Designing a Minibinder Against TsaE

The target is TsaE, a tRNA threonylcarbamoyladenosine biosynthesis protein from Candidatus Amesbacteria. Its site centers on a glycine-rich loop leading into a helix, flanked by nonpolar and charged patches.

Target sequence: MVIHSHKELIKLAKDILGLHPEIIALSGPLGAGKTTLTKEIAKQLGITENIISPTYVLETEYKIPDSDKLFIHIDCYRMETLNELIRLGIEKRINQNNIIVIEWADKFPEFFKKYSTTYVNISLGGDENERTIEIV

Starting binder: QPFILLPLLNNPTPKDLEELQERFEEFREEDEAFEAEAKENGGDSDEDFRRDLRFEQENDEYQRVIHQMEIQLR

Folding the sequences together gives this model.
Amino acid sequence: MVIHSHKELIKLAKDILGLHPEIIALSGPLGAGKTTLTKEIAKQLGITENIISPTYVLETEYKIPDSDKLFIHIDCYRMETLNELIRLGIEKRINQNNIIVIEWADKFPEFFKKYSTTYVNISLGGDENERTIEIV
Amino acid sequence: QPFILLPLLNNPTPKDLEELQERFEEFREEDEAFEAEAKENGGDSDEDFRRDLRFEQENDEYQRVIHQMEIQLR
């Protein structure tokens, strides 16, 4: 699908959540909109905190309102090894039935194949605000 | 403006990294202020969408260049 507007971003976030994902694996070039989509997914879950890219801290967590689930945001960009991801306790968090958004997940593709992973690939479109989205 | 910071990778020093990290912190403070203001206004406009994409692009460029400097200075 192609998005150009905030209305279409809202629909995309709702469509992704309608798949009941455990792991949302975001891929795409720098500035593609991975964090922008993550913010909208969090908004659709009712999260009111500011969502900030976790690139330096690697991981942030947010409580999902009216739920015992966490919304977990991970950025693999700076990770050099799979062990760095495992040391965050990702395997335990998956087993706790949380919603986990992972930017740059394509750095560790074999790891995420073991789980119920929704892959979202974002590519640049014909203008600065156009994005092409593939959900697998 | 992707890669506007790329020339800084030409022979960087530890001071160059510190200055770039300070610039990035200032940028992130500005982004946080805009995010707080957008949430007060609903945050649903196409202008908010375009601004979020621009801030994400600039944030990603800072992080890429800072990371590459860290590698070069090892």

All structures and outcomes here come from comparing computer predictions, with nothing measured. Each round edits the running best, initially this 74-residue binder, and only edits that rank higher are carried forward. Edited residues are always the binder's, and the residues they contact are the target's.

What happens with glycine in place of Asp44, which touches His6, and glutamine in place of Glu56, which hydrogen-bonds to the backbone from Gly33 through Thr36? The design ranks lower. Gly44 keeps a backbone bond to His6, but Gln56 merely rests against Thr35. That stretch of target backbone probably prefers a negatively charged partner.

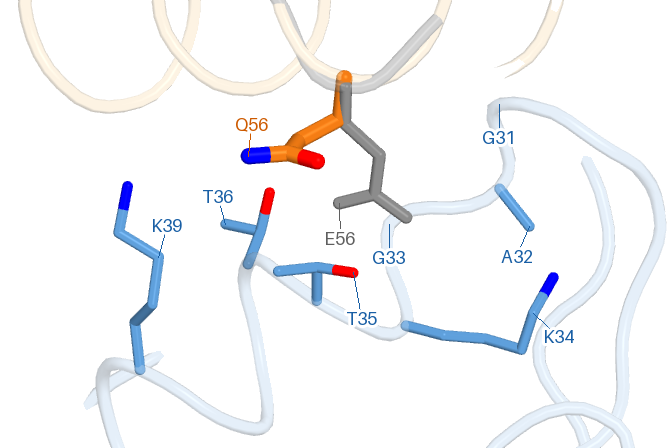
Glutamine (orange) in place of Glu56 (gray), with target residues Gly31 through Thr36 and Lys39 (blue). Here and below, any dashes link polar atoms that lie close in one sampled model; the text goes by what most predictions agree on, which may be fewer bonds.

How about leucine in place of Glu32, which grazes Ile52, and tyrosine in place of Phe49, which sits among His4, Ser5, His6, Leu9 and Thr36? This is a predicted gain, and both edits stay. Leu32 settles against Ile52, while Tyr49 leaves Thr36 and hydrogen-bonds to the Asn129 backbone. Binder Arg28 also bonds to the target's Ser53 backbone. Any of these could contribute.

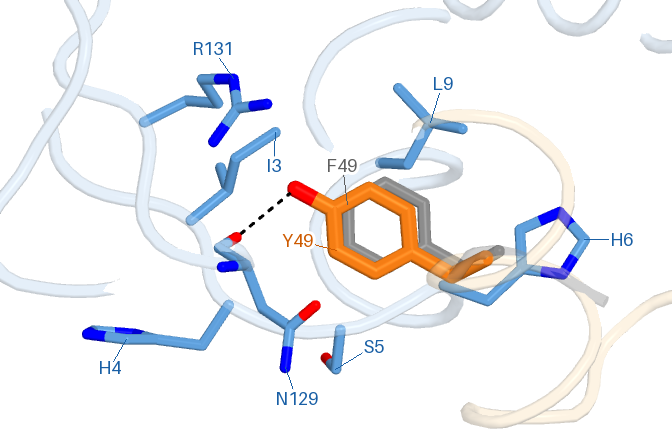
Tyrosine in place of Phe49, with target His4, His6, Leu9 and Asn129.

What follows from phenylalanine in place of Gln57, which touches Gly31, and tryptophan in place of Arg64, which touches Leu30 and Tyr77? The variant outperforms in silico and becomes the running best. Phe57 adds Leu30, and Trp64 keeps both partners. Nonpolar rings plausibly cover this greasy patch better than polar side chains.

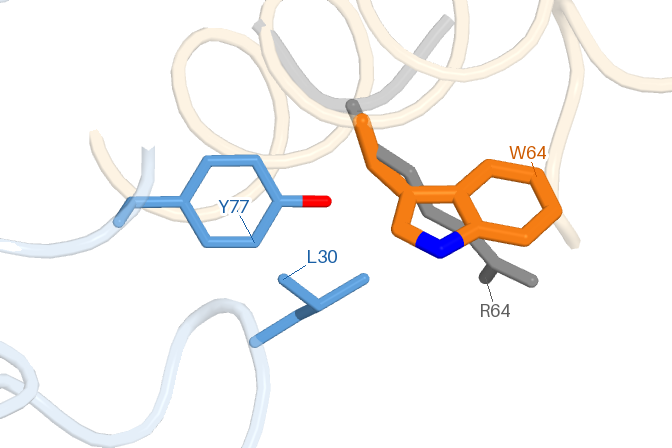
Tryptophan in place of Arg64, with target Leu30 and Tyr77.

What of methionine in place of Tyr49, lodged between His4, Leu9 and Asn129, and threonine in place of Leu53, which lies against Thr36 and Arg131? The predicted loss is large. Met49 gives up His4 and Asn129, and the shorter Thr53 scarcely reaches the target. Both spots seem underfilled.

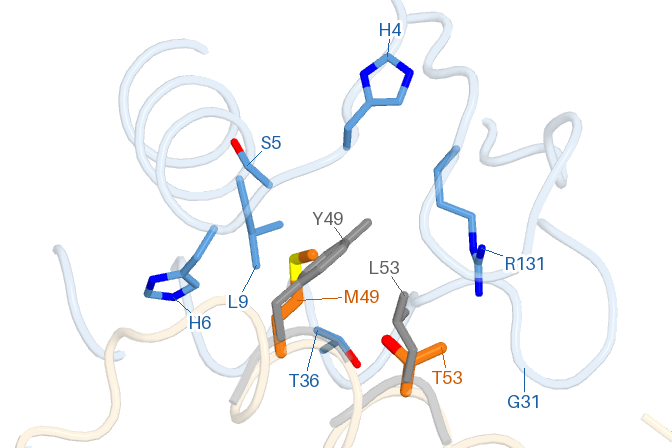
Methionine in place of Tyr49 and threonine in place of Leu53, with target His6, Leu9, Thr36 and Arg131.

How does the binder fare with threonine in place of Asp52, salt-bridged to Lys39, and arginine in place of Glu56, held by the Gly33 to Thr36 backbone? It ranks far lower. The binder cannot be placed reliably, so its new contacts are unknown. Arginine's bulk and positive charge likely conflict with the target's backbone NH groups.

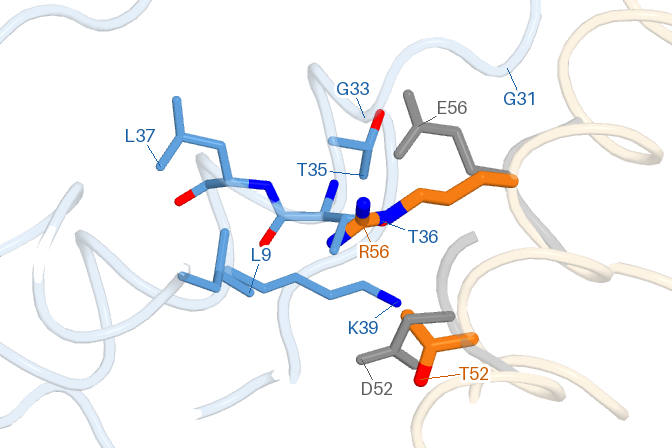
Arginine in place of Glu56 and threonine in place of Asp52, overlaid on the earlier pose, with target Gly33, Thr35, Thr36 and Lys39.

And serine in place of Asp52, which meets Thr36 and Lys39, with methionine in place of Gln63, which meets Thr55 and Tyr77? The pair is predicted to be neutral. Ser52 trades the salt bridge for a hydrogen bond to Thr36, and Met63 keeps the same neighbors. That bridge appears dispensable.

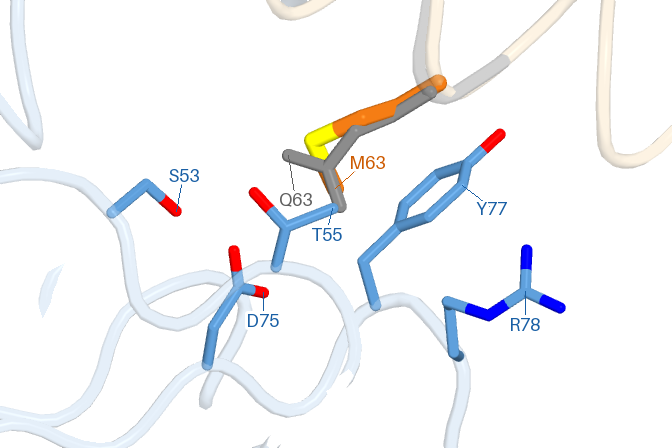
Methionine in place of Gln63, with target Thr55 and Tyr77.

What comes of methionine in place of Glu35, salt-bridged to Lys39, and phenylalanine in place of Tyr49, hydrogen-bonded to Asn129? The ranking hardly moves. Met35 loses the bridge but reaches Ile52, and Phe49 exchanges Asn129 for Thr36. The ring at position 49 probably matters more than its hydroxyl.

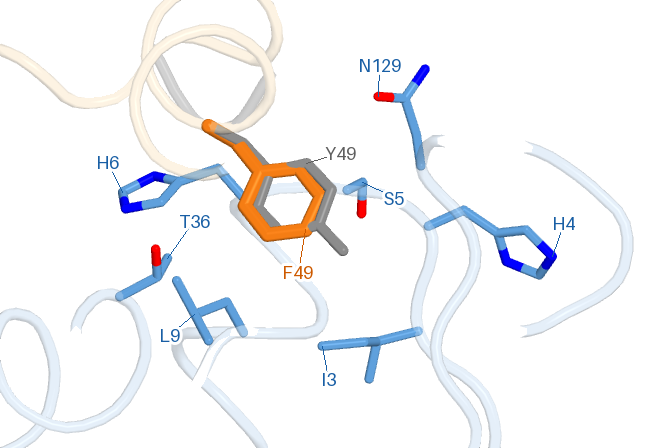
Phenylalanine in place of Tyr49, with target His6, Leu9, Thr36 and Asn129.

What if methionine in place of Glu35, beside Lys39 and Asn50, comes instead with glutamate in place of Asp44, beside His6? The prediction is again neutral. Met35 adds Ile52, and Glu44 holds His6 as before. Nonpolar contact may offset the lost salt bridge.

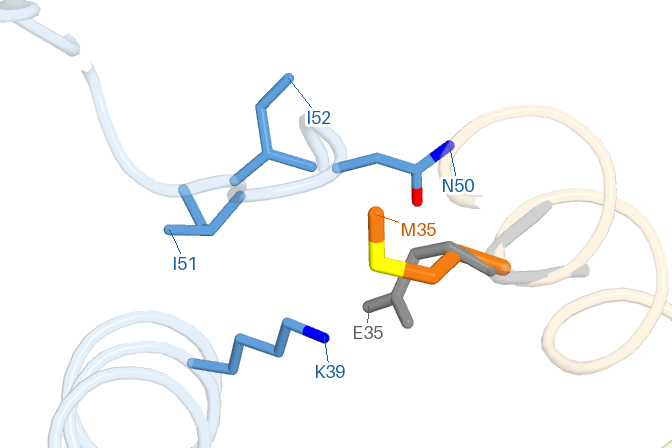
Methionine in place of Glu35, with target Lys39, Asn50 and Ile52.

How about arginine in place of Ser45, which grazes His6, and tyrosine in place of Glu56, bonded to Gly33 through Thr36? This is expected to be a much weaker binder. Arg45 stays peripheral, while Tyr56 leans on Thr35 and Lys39 without any of glutamate's hydrogen bonds. A ring seems a poor substitute for the carboxylate.

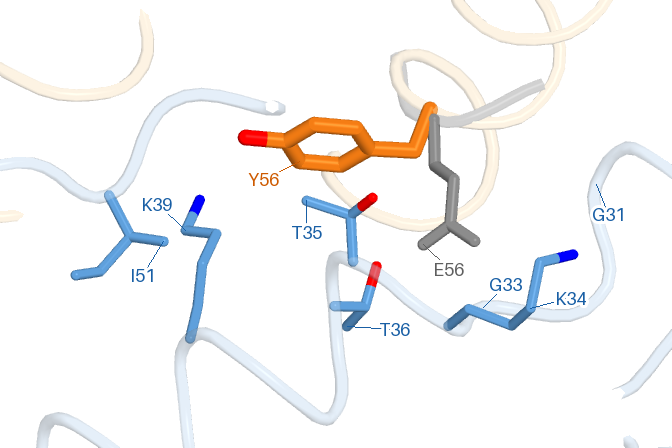
Tyrosine in place of Glu56, with target Gly33 through Thr36 and Lys39.

What happens with asparagine in place of Arg28, which bonds to the Ser53 backbone and touches Thr55, and lysine in place of Leu32, which covers Ile52? The variant underperforms in silico. Neither newcomer holds a consistent contact. Asparagine is probably too short, and lysine's charge ill suited to isoleucine.

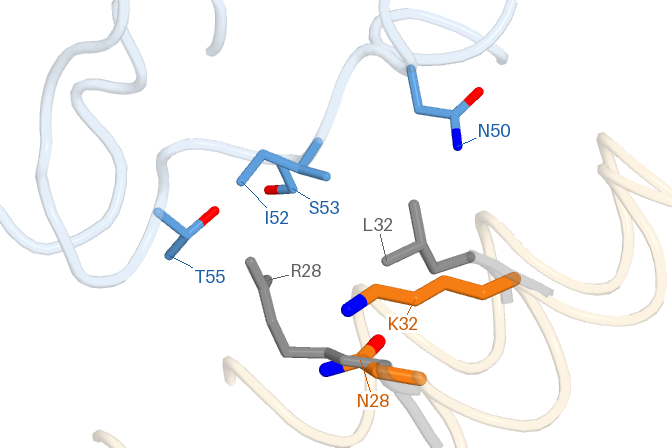
Asparagine in place of Arg28 and lysine in place of Leu32, with target Ile52, Ser53 and Thr55.

What of glutamate in place of Asp46, which engages Ser5 and the His6 backbone, and valine in place of Arg74, salt-bridged to Glu80? Together they are predicted to be deleterious. Glu46 keeps its contacts, but Val74 loses the bridge, and binder Tyr49 shifts from target His4 toward Thr36. Either disturbance could be responsible.

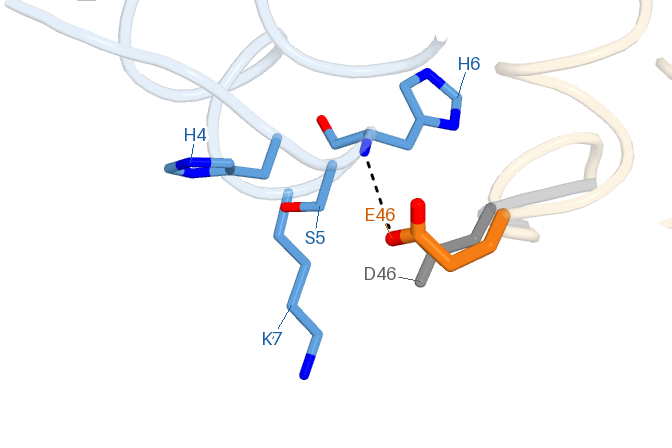
Glutamate in place of Asp46, with target His4, Ser5 and His6.

Where does the design land with tyrosine in place of Arg28, next to Ser53 and Thr55, and lysine in place of Leu53, next to Thr36 and Arg131? It ranks far lower. Tyr28 retains the Ser53 bond. Lys53 bonds to Asn129 but leaves Thr36 and brings its positive charge close to Arg131, making repulsion a likely cost.

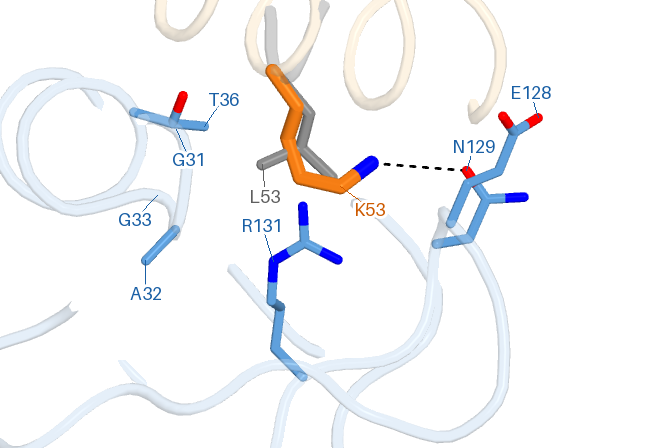
Lysine in place of Leu53, with target Thr36, Asn129 and Arg131.

What about methionine in place of both Gln63, touching Thr55 and Tyr77, and Trp64, touching Leu30 and Tyr77? The pair is predicted to be beneficial and is carried forward. Both keep their partners, while binder Ile66 gains target Tyr56 and binder His67 gains target Arg78 and Glu80. Flexible side chains may let the helix settle closer. Met63 appeared in a neutral round, which hints at Met64 or the combination without proving it.

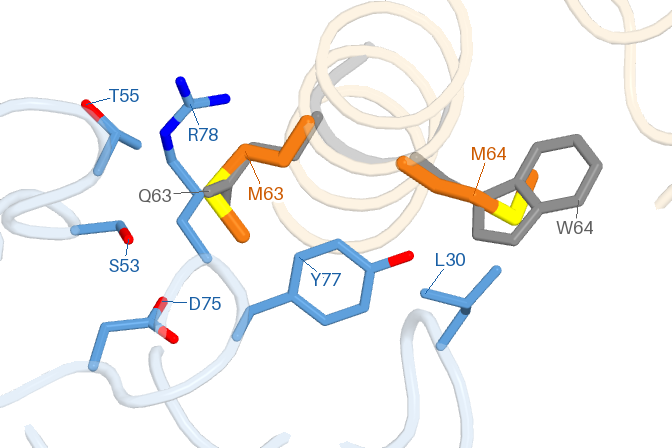
Methionine in place of both Gln63 and Trp64, with target Leu30, Thr55 and Tyr77.

What follows from tryptophan in place of Asp31, which skims Lys39 and Ile52, and glutamate in place of Arg50, which touches Asn129? The design ranks about level. Trp31 lies against Thr35 and Ile52, and Glu50 hydrogen-bonds to Asn129. The contacts do not explain why these additions bring no gain.

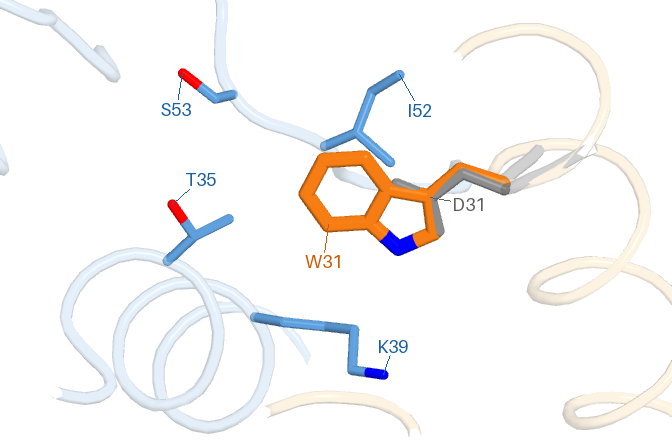
Tryptophan in place of Asp31, with target Thr35, Lys39 and Ile52.

And glutamine in place of both Phe24, resting on Thr55 and Tyr56, and Tyr49, spanning His4, Ser5, His6, Leu9 and Asn129? The result is a predicted loss. Gln24 only brushes its partners, and Gln49 retains just His6 and Leu9. The amides apparently cannot supply the broad surfaces of the rings.

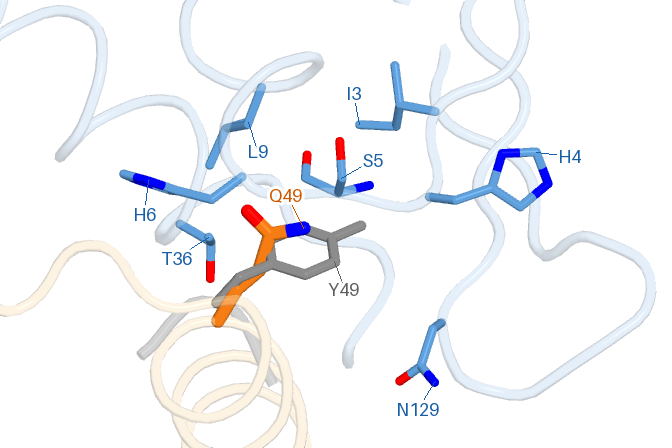
Glutamine in place of Tyr49, with target His4, His6, Leu9 and Asn129.

How does leucine do in place of both Asp44, now only skimming His6 and Lys43, and Asp60, which touches Leu30 and bonds to the Gly31 backbone? The variant underperforms badly in silico. Leu44 meets His6 and Leu60 keeps Leu30, but the Gly31 bond disappears, as does binder Asp46's hold on target Ser5 and His6. Either lost backbone bond could matter.

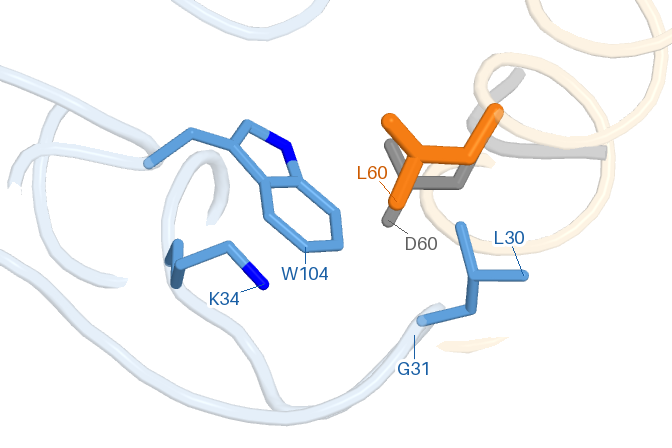
Leucine in place of Asp60, with target Leu30, Gly31 and Lys34.

What comes of phenylalanine in place of Leu32, against Ile52, and tyrosine in place of Glu56, bonded to Gly33 through Thr36? A much weaker binder is expected. Phe32 leaves Ile52, and Tyr56 again forfeits the hydrogen bonds. Every round replacing Glu56 ranks lower, which suggests an anchor, although it is never edited alone.

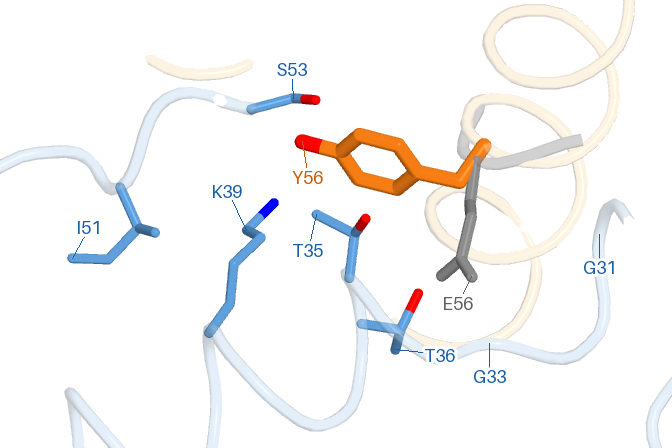
Tyrosine in place of Glu56, with target Gly33, Thr35, Thr36 and Lys39.

The overall best carries Leu32, Tyr49, Phe57, Met63 and Met64. It ranks far higher than the start, and its interface is predicted with confidence.

Final binder: QPFILLPLLNNPTPKDLEELQERFEEFREEDLAFEAEAKENGGDSDEDYRRDLRFEFENDEYMMVIHQMEIQLR

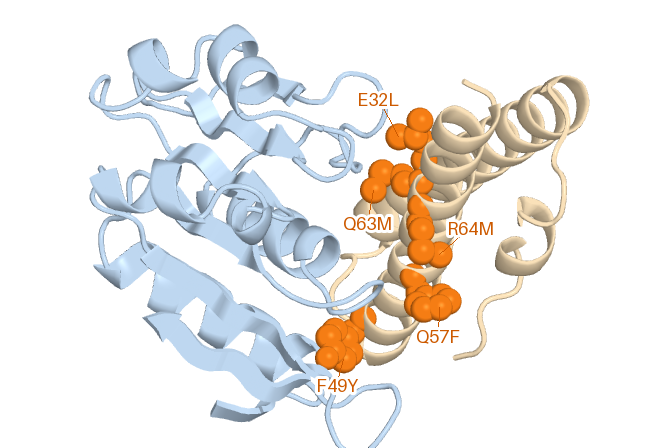
The final complex, with the target pale blue, the binder pale orange and side chains that differ from the start as orange spheres.

So what does this target want? Since the edits come in pairs, individual roles remain inferences. The predictions favor glutamate at binder position 56, facing the target's Gly33 to Thr36 backbone, supported by aspartate at 60 bonding to Gly31. They favor an aromatic ring at binder position 49 against target His6 and Leu9, and leucine at 53 against Thr36 and Arg131.

Around this center, they favor nonpolar cover: binder Leu32 on target Ile52, binder Phe24 on target Tyr56, and binder Phe57, Met63 and Met64 across target Leu30 and Tyr77. Binder Arg28 and Arg74 seem worth keeping for their reach to target Ser53 and Glu80, whereas binder positions 31, 35, 50 and 52 tolerate some change. The predictions argue against removing the carboxylates at binder positions 56 and 60, losing the ring at 49, shortening 53, or placing positive charge beside target Arg131.